# Editing a minibinder against a large polyvalent protein-associated domain

The target, a large polyvalent protein-associated domain-containing protein from Eubacteriales (possibly one domain of it): MRREVFTKKEEHRDIPIIKHILFSGKQNIPWKDVEQYLKRYIGNSVIVKEYQDSIEIGSDFPDEYSASNYTKSLRGATAKAKANAAQIIEEIISTATNKRWSENKKEKHKQDARKGWYRYDASFGIVVQGSNEGNARLNQYHHATLVIRNGPTGLFLYDMINIKKKRVSRLSQIDYTVENRFLSH

The starting binder, 91 residues long: SRRLSPEEYRISEHRLVSPAARAAALNRRGERILEALREALAELRRRGPGASRAQRDYARKIRRHATRFLERHGDALSPALRAELERAIAQ

Predicted structure:
């Protein structure tokens, strides 16, 4: 079954949009629930459209994403954004840009990142249905960095870091086209 | 602030790339896995009884990954690459 993904166009790009808040963010994001949710992706491969890279989501990713030192430092809206981005992680990979490489300098990754690291720029938004007129409003827009481990057998998604909220008012007109053959009612 | 109607959202399949582009990407990854597996197995043969537990564990992990890769993506690979992977896994 195809997942529903809402996108907007910004400077000739599709930007993945979170439609539903699944992980509520008081002061304490349920990171164990996020970890469990992400396990659904293990073994999947996602093609980065711009580069035709095949990126695998490995079995170490749910724990790294939900429990890394970066994630433990997150609070408030940014933590909520990272948690709910789990719902569209494959779309975020697919639309990633600005691929760049760096050598591995960490001894613990000597073998599993022996060909270095890739980083990509990522963008995603959050839309909340809040209007009595049936209109959705883009509530939040975020930039982030995808961290990709370049190991002996391929590219593996490792984490998403450097999440920065962008003001919606800086976007050009946001235009969406809804096309849905299969509703998940 | 601008409001967006439900009709203004685009719903896209996140995995839509051409079948050819997807197959090409998977074949490149398959070639990389084959190279890594052959390298790991060749090192075990070179070391013989002197191979460390870490070296044997590494080769086992690569073989397991190659096996899973074939199970998931084998139908997207060229017949030649698929056959080479199968032979390397069996060694």
């Amino acid at each position: 079954m195809r997942r529903e993904v809402f996108t907007k166009k910004e400077e000739h790009r599709d930007i993945p949009i979170i439609k539903h808040i699944l992980f509520s963010g008081k002061q304490n994001i349920p990171w164990k629930d996020v970890e469990q949710y992400l396990k659904r992706y293990i073994g999947n491969s996602v093609i980065v459209k711009e580069y035709q890279d095949s990126i695998e989501i490995g079995s170490d990713f749910p724990d790294e994403y939900s429990a890394s030192n970066y994630t433990k430092s997150l609070r408030g809206a940014t933590a909520k954004a990272k948690a709910n981005a789990a719902q569209i992680i494959e779309e975020i990979i697919s639309t990633a840009t600005n691929k760049r490489w760096s050598e591995n300098k960490k001894e613990k990754h000597k073998q599993d990142a022996r060909k270095g690291w890739y980083r990509y720029d990522a963008s995603f938004g959050i839309v909340v249905q809040g209007s009595n007129e049936g209109n959705a409003r883009l509530n939040q827009y975020h930039h982030a960095t995808l961290v990709i481990r370049n190991g002996p057998t391929g590219l593996f998604l490792y984490d998403m870091i450097n999440i920065k909220k962008k003001r919606v008012s800086r976007l050009s007109q946001i235009d969406y086209t809804v096309e849905n053959r299969f509703l998940s009612h | 602030s601008r409001r967006l109607s439900p009709e203004e959202y685009r719903i896209s399949e996140h995995r839509l790339v051409s079948p050819a582009a997807r197959a090409a990407a998977l074949n490149r990854r398959g070639e990389r896995i084959l190279e890594a597996l052959r390298e790991a197995l060749a090192e075990l043969r070179r070391r013989g009884p002197g191979a460390s537990r870490a070296q044997r564990d590494y080769a086992r992990k690569i073989r397991r990954h190659a096996t899973r890769f074939l199970e998931r993506h084998g139908d997207a690979l060229s017949p030649a690459l698929r056959a080479e992977l199968e032979r390397a896994i069996a060694q």

At the starting site, a short binder strand pairs with target Val5 and Thr7. The binder's first helix meets target Gln52, Glu56 and the turn from Asn150 to Gly154, while its second reaches target Ile42, Gly43, Ser45 and Phe156.

All structures and binding outcomes here are computed predictions, not measurements. Each variant edits the parent, meaning the best binder so far.

## 1. Pro6Ile and Glu8Ala

Problem: After Pro6Ile and Glu8Ala, does the binder attach better?

Solution: No, it is predicted to attach less well. Neither loop position has a steady partner in the parent. In a shifted pose, Ile6 grazes target Ala136 and Ala8 brushes target Val178, Glu179 and Phe182. Binder Arg29 gains a hydrogen bond, but binder Ile11 leaves target Phe6, a nonpolar loss that may outweigh the gains.

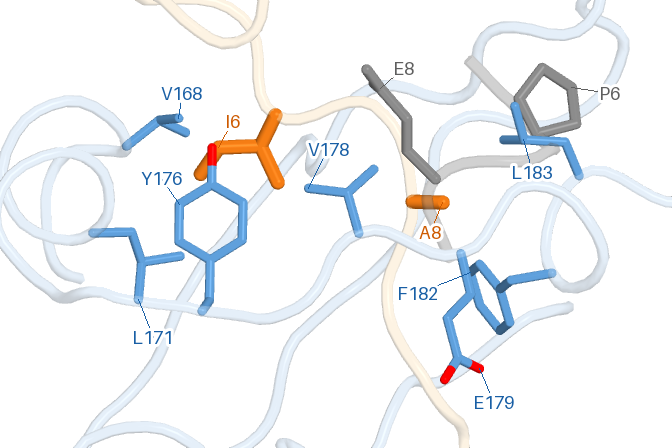
Glu8Ala and Pro6Ile near target Val178, Glu179 and Phe182, with old side chains gray, new ones orange and target residues blue. Each close-up shows one of several predicted models, with close polar atoms joined by dashes; the text goes by what most predictions agree on, which may be fewer bonds.

## 2. Arg2Ser

Problem: What is Arg2Ser likely to do to binding?

Solution: It is predicted to enhance binding, and is carried forward. The loop arginine only skims target Gln173 and Asp175, and serine has no steady partner. The benefit may be indirect: the binder resettles, with its His14 making a backbone hydrogen bond to target Lys49 and its Arg15 resting against target Asp14.

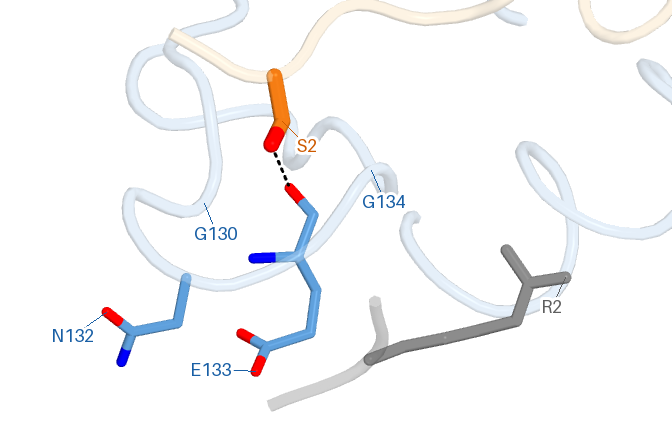
Arg2Ser overlaid in the new pose, near target Asn132, Glu133 and Gly134.

## 3. Ser2Glu, Arg22Asn and Arg29Phe

Problem: Were the binder to carry Ser2Glu, Arg22Asn and Arg29Phe, how would it fare?

Solution: Far worse than the parent, by prediction, with no reliable bound arrangement. Ser2 has no steady contact to lose, but both first-helix arginines do. Arg22 hydrogen-bonds to the backbone of target Ser45 and leans on Ile47. Arg29 forms a salt bridge with target Glu56 and hydrogen bonds with Ser54 and Thr153, which a phenyl ring cannot reproduce. No edit can be singled out.

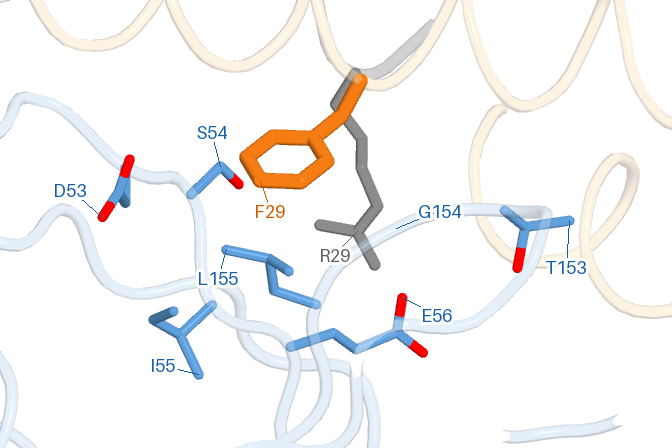
Arg29Phe placed on the parent's pose, beside target Ser54, Glu56 and Thr153.

## 4. Ile11Phe

Problem: How does Ile11Phe affect the bound state?

Solution: The modelled bound state is greatly destabilised. On the binder's strand, phenylalanine presses against target Arg3, which isoleucine only grazes. However, the pose moves, separating binder His14 from target Lys49 and binder Arg22 from target Ser45 and Ile47. The local gain apparently costs more elsewhere.

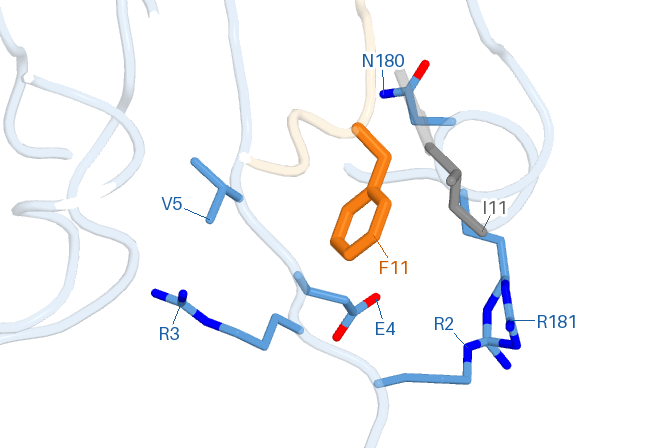
Ile11Phe beside target Arg3, Glu4 and Val5.

## 5. Glu7Gln, Glu8Thr and Tyr9Phe

Problem: What is the impact of Glu7Gln, Glu8Thr and Tyr9Phe on binding strength?

Solution: Predicted strength decreases sharply. Loop positions 7 and 8 lack steady partners before and after, while strand position 9 gains only glancing contact with target Ile174 and Asp175. As the binder shifts, its Arg15 leaves target Asp14 and its Arg22 leaves target Ile47, which may contribute to the drop.

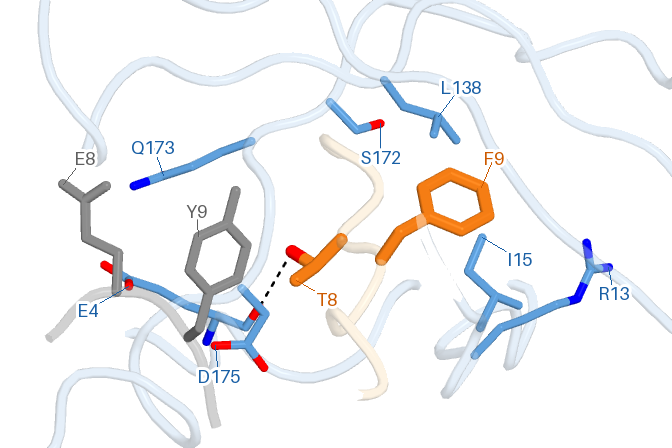
Tyr9Phe and Glu8Thr overlaid in the new pose, near target Ser172, Gln173 and Asp175.

## 6. Tyr9His and Ile33Met

Problem: Does the binder attach better with Tyr9His and Ile33Met?

Solution: No, it is expected to attach far less well, and no dependable pose emerges. In the parent, strand residue Tyr9 has no steady contact, while first-helix Ile33 sits against target Thr153. Flexible methionine may fit there less snugly than branched isoleucine, though this variant cannot separate the edits.

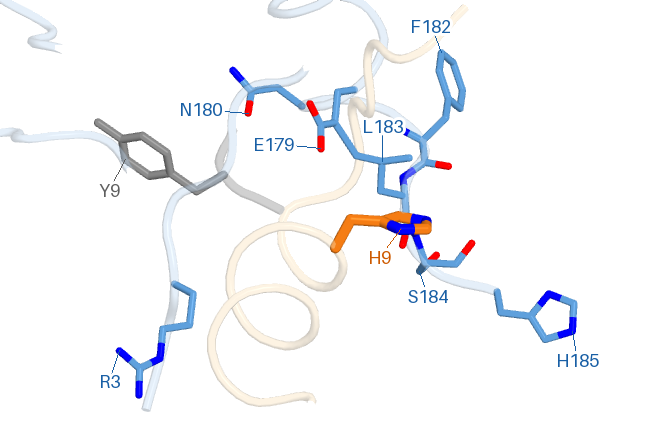
Tyr9His placed on the parent's pose, near target Arg3, Phe182 and Leu183.

## 7. Arg32Asn

Problem: What is Arg32Asn likely to do to binding?

Solution: It is predicted to diminish binding greatly, leaving no convincing pose. From the first helix, Arg32 hydrogen-bonds to target Asn150 and the backbone of Gly151 and Pro152, and lies along Thr153 and Gly154. Asparagine is probably too short to span this turn. Arginine suits the spot despite the nearby positive charge of target Lys115.

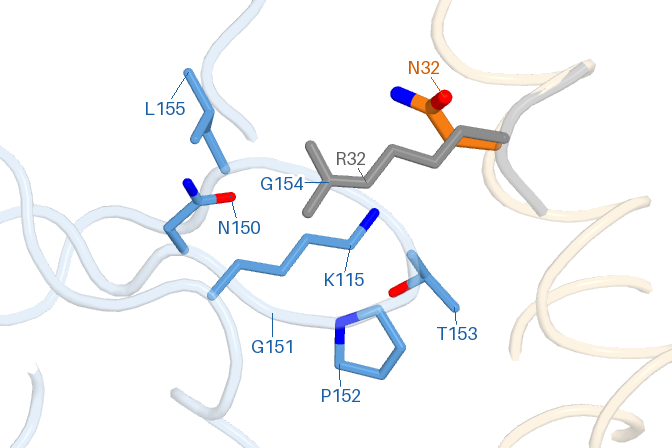
Arg32Asn beside target Lys115 and the turn from Asn150 to Gly154.

## 8. Arg10Gln

Problem: How would a binder carrying Arg10Gln fare against the target?

Solution: It is predicted to fare worse than the parent. Both residues make only light contact from the strand, around target Thr7. In the altered pose, binder His14 trades its hydrogen bond to target Lys49 for contact with Glu91, and binder Arg15 and Arg22 lose their packing. These indirect losses may explain the decline.

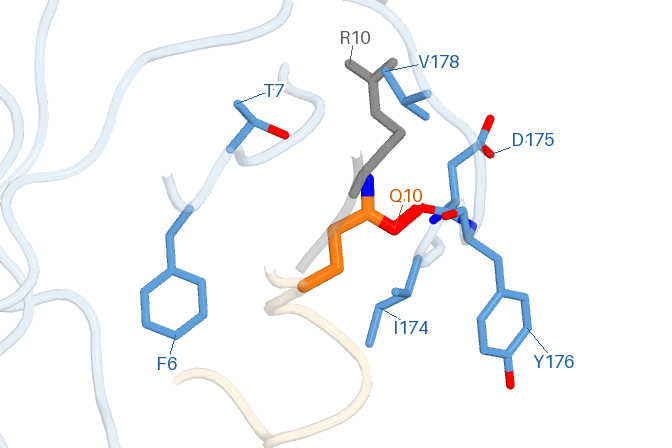
Arg10Gln overlaid in the new pose, near target Phe6, Thr7 and Tyr176.

## 9. Arg3Lys, Glu8His and Arg72Glu

Problem: How do Arg3Lys, Glu8His and Arg72Glu affect the bound state?

Solution: The computed bound state is strongly destabilised, and the binder cannot be placed with confidence. Loop residues Arg3 and Glu8 offer little contact in the parent, whereas second-helix Arg72 hydrogen-bonds to target Asn44 and the backbone of Gly43. Glutamate's side chain cannot donate such bonds, making that edit a plausible but unproven cause.

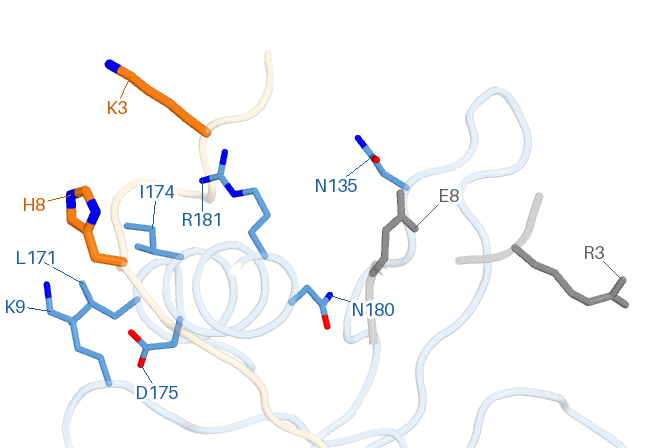
Arg3Lys and Glu8His placed on the parent's pose, near target Lys9, Asn135 and Ile174.

## 10. Leu4Lys, Ile11Phe and Arg29Gln

Problem: What happens to binding strength with Leu4Lys, Ile11Phe and Arg29Gln?

Solution: Predicted strength increases, and this variant becomes the parent. Loop position 4 gives up a faint contact with target Ala136. In a new pose, Phe11 nestles against target Ile15, Ile17 and Leu138, a nonpolar patch suited to its ring. Gln29 lacks arginine's salt bridge but hydrogen-bonds to target Ser45, Ser54 and Glu56. Binder Arg32 loses its bond to target Pro152, and binder His73 its bond to target Ser45.

Ile11Phe alone fares far worse in variant 4, where the ring meets target Arg3, so its value seems to depend on the accompanying edits and the pose.

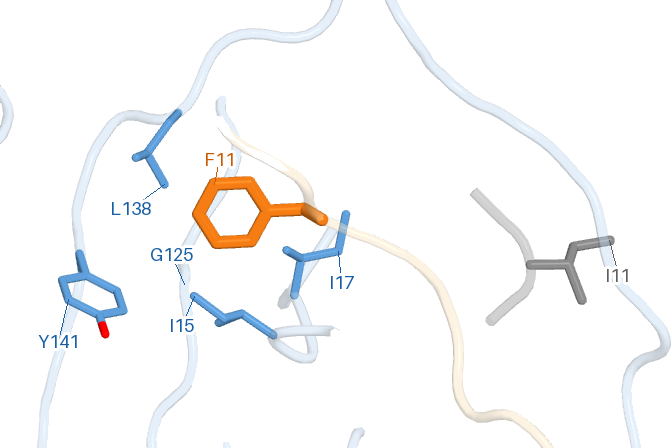
Ile11Phe overlaid in the new pose, beside target Ile15, Ile17 and Leu138.

## 11. Arg10Leu

Problem: After Arg10Leu, does the binder attach better?

Solution: No, it is predicted to attach about as before, so the parent stays. Arg10 has no steady partner in this parent. Leucine settles against target Ile17, and a shift brings binder His14 against target Asp14. The contacts do not explain why this added packing brings no benefit.

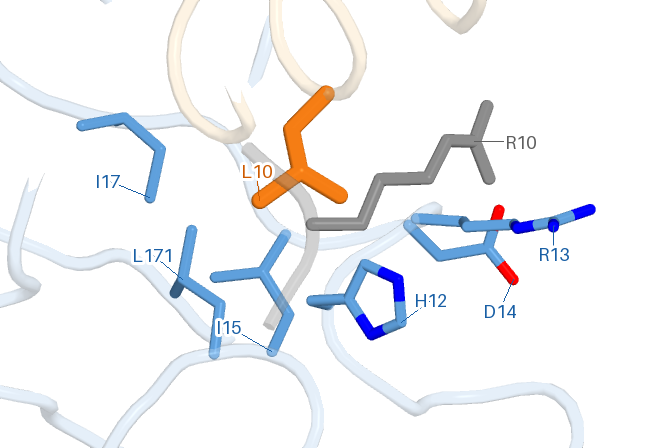
Arg10Leu overlaid in the new pose, near target Asp14, Ile15 and Ile17.

## 12. Ala25Phe and Arg72Leu

Problem: What are Ala25Phe and Arg72Leu likely to do to binding?

Solution: They are expected to diminish it severely, and no trustworthy pose is found. First-helix Ala25 fits against target Ile47, where a ring may be too bulky. Leucine cannot replace the hydrogen bonds from Arg72 to target Ile42, Gly43 and Asn44. Either edit, or both, could be responsible.

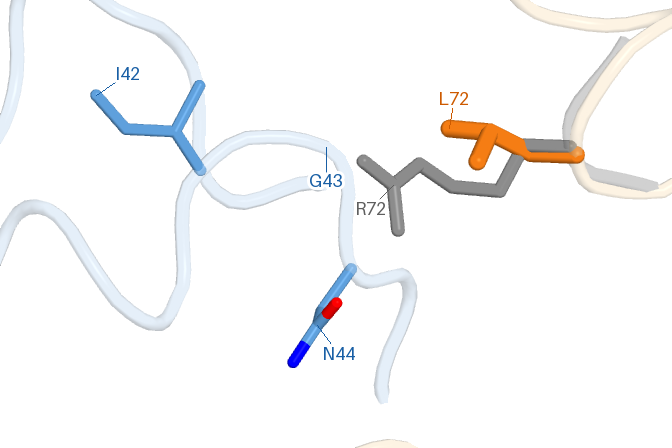
Arg72Leu placed on the parent's pose, beside target Ile42, Gly43 and Asn44.

## 13. Glu8Gln, Leu26Ile and Arg32Met

Problem: Were the binder to carry Glu8Gln, Leu26Ile and Arg32Met, how would it fare?

Solution: The prediction is far worse than for the parent. Loop position 8 loses a light touch on target Thr7, and helix position 26 still skims target Ser45 and Ser54. Met32 lies against target Thr153 and Gly154 but lacks arginine's hydrogen bonds, suggesting that length alone is insufficient. The pose also shifts and binder Arg22 leaves target Ile47, so the cause is uncertain.

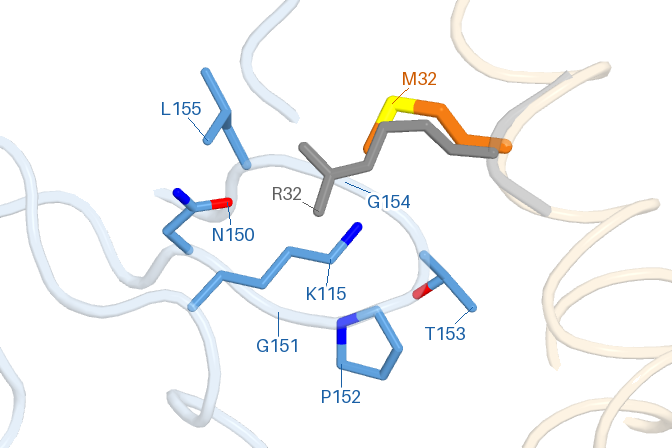
Arg32Met beside target Asn150, Thr153 and Gly154.

## 14. Ser1Leu, Lys4Phe and Arg22Val

Problem: What effect do Ser1Leu, Lys4Phe and Arg22Val have on the bound state?

Solution: The modelled bound state is destabilised. Of the previously unengaged loop positions, Leu1 just reaches target Thr177 and Phe4 finds no steady partner. Val22 loses arginine's hydrogen bond to target Ser45 and only grazes Ile47. That loss may outweigh the new contact between binder His14 and target Val5.

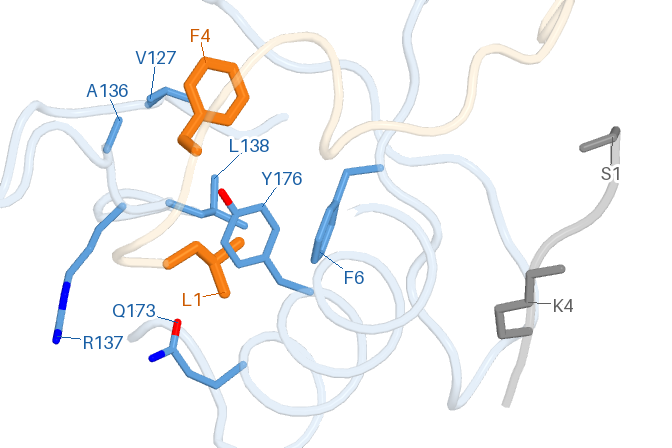
Lys4Phe and Ser1Leu overlaid in the new pose, near target Ala136, Leu138 and Tyr176.

## 15. His14Thr

Problem: What is the impact of His14Thr on binding strength?

Solution: Predicted strength is essentially unaffected, and the parent is kept. The loop histidine rests on target Glu91, whereas threonine has no lasting contact in the shifted pose. That interaction therefore seems dispensable in this parent.

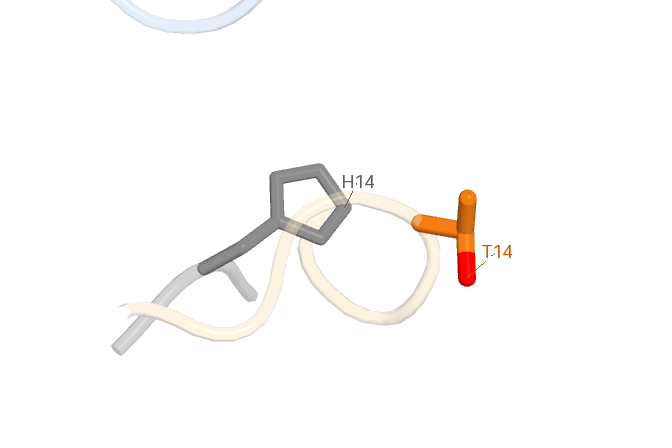
His14Thr overlaid in the new pose, with no target residue close enough to be drawn.

## 16. Glu7Leu and Arg32Glu

Problem: Does the binder attach better with Glu7Leu and Arg32Glu?

Solution: No, it is predicted to attach less well. Loop position 7 gains contact with target Arg137, and Glu32 turns a like-charge encounter with target Lys115 into a salt bridge. Yet the hydrogen bonds to target Asn150 and Gly151 vanish, and binder Gln29 swaps target Ser45 for Thr153. Matching the charge apparently does not repay those losses, though the edits are not separated.

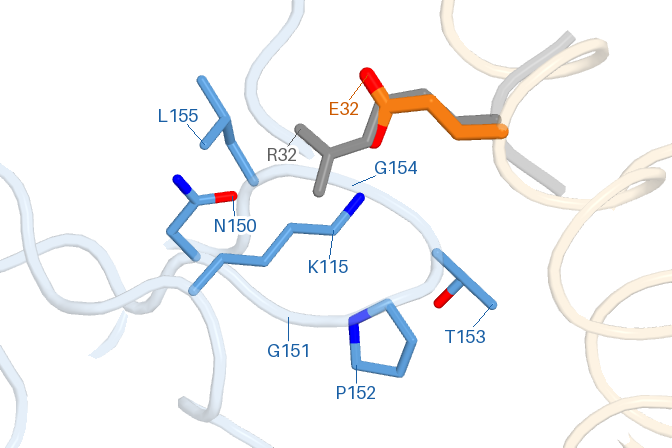
Arg32Glu beside target Lys115, Asn150 and Gly151.

## 17. Arg10Gln and Ala21Val

Problem: What are Arg10Gln and Ala21Val likely to do to binding?

Solution: They are predicted to enhance it, and both are kept. Strand position 10, previously unengaged, now pairs backbone to backbone with target Thr7. On the first helix, the larger Val21 rests against target Gln52, which alanine only brushes. The pose shifts, and binder Tyr58 leaves target Pro152. Arg10Gln alone is unfavourable in an earlier parent, so the gain may depend on Val21 or on the intervening edits.

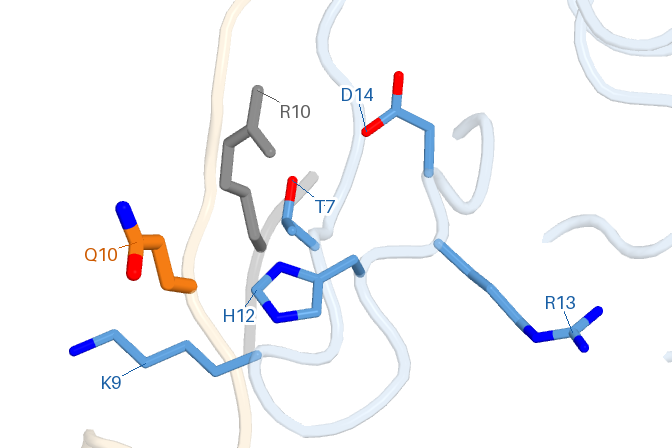
Arg10Gln near target Thr7, Lys9 and His12.

## What the predictions favour

Variant 17 is the best design overall, with a confidently modelled interface and far better predicted binding than the start. It carries Arg2Ser, Leu4Lys, Arg10Gln, Ile11Phe, Ala21Val and Arg29Gln.

Its sequence: SSRKSPEEYQFSEHRLVSPAVRAAALNRQGERILEALREALAELRRRGPGASRAQRDYARKIRRHATRFLERHGDALSPALRAELERAIAQ

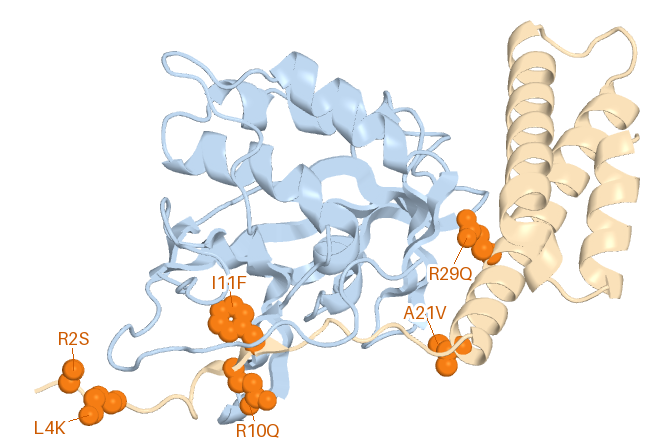
The final complex, with the target pale blue, the binder pale orange and side chains that differ from the start as orange spheres.

The predictions favour a binder strand whose backbone, at positions 10 and 12, pairs with target Thr7 and Val5. An aromatic residue at binder position 11 appears useful when it reaches nonpolar surface, which in the final design is target Phe6, Ile17, Ile174 and Tyr176.

On the helices, they favour long hydrogen-bond donors. The clearest case is binder Arg32 at target Asn150 and Gly151. Combined edits also point to binder Arg22 at target Ser45, binder Arg72 at target Ile42, and binder Gln29 among target Ser45, Ser54 and Glu56. Compact nonpolar residues fill the gaps, with binder Val21, Ala25 and Ile33 meeting target Gln52, Ile47 and Thr153 respectively.

The predictions discourage replacing binder arginines 22, 32 and 72 with shorter, nonpolar or acidic residues, even to gain a salt bridge. They also discourage trading established helix contacts for glancing ones near the binder's N-terminus, where a single edit can move the whole pose.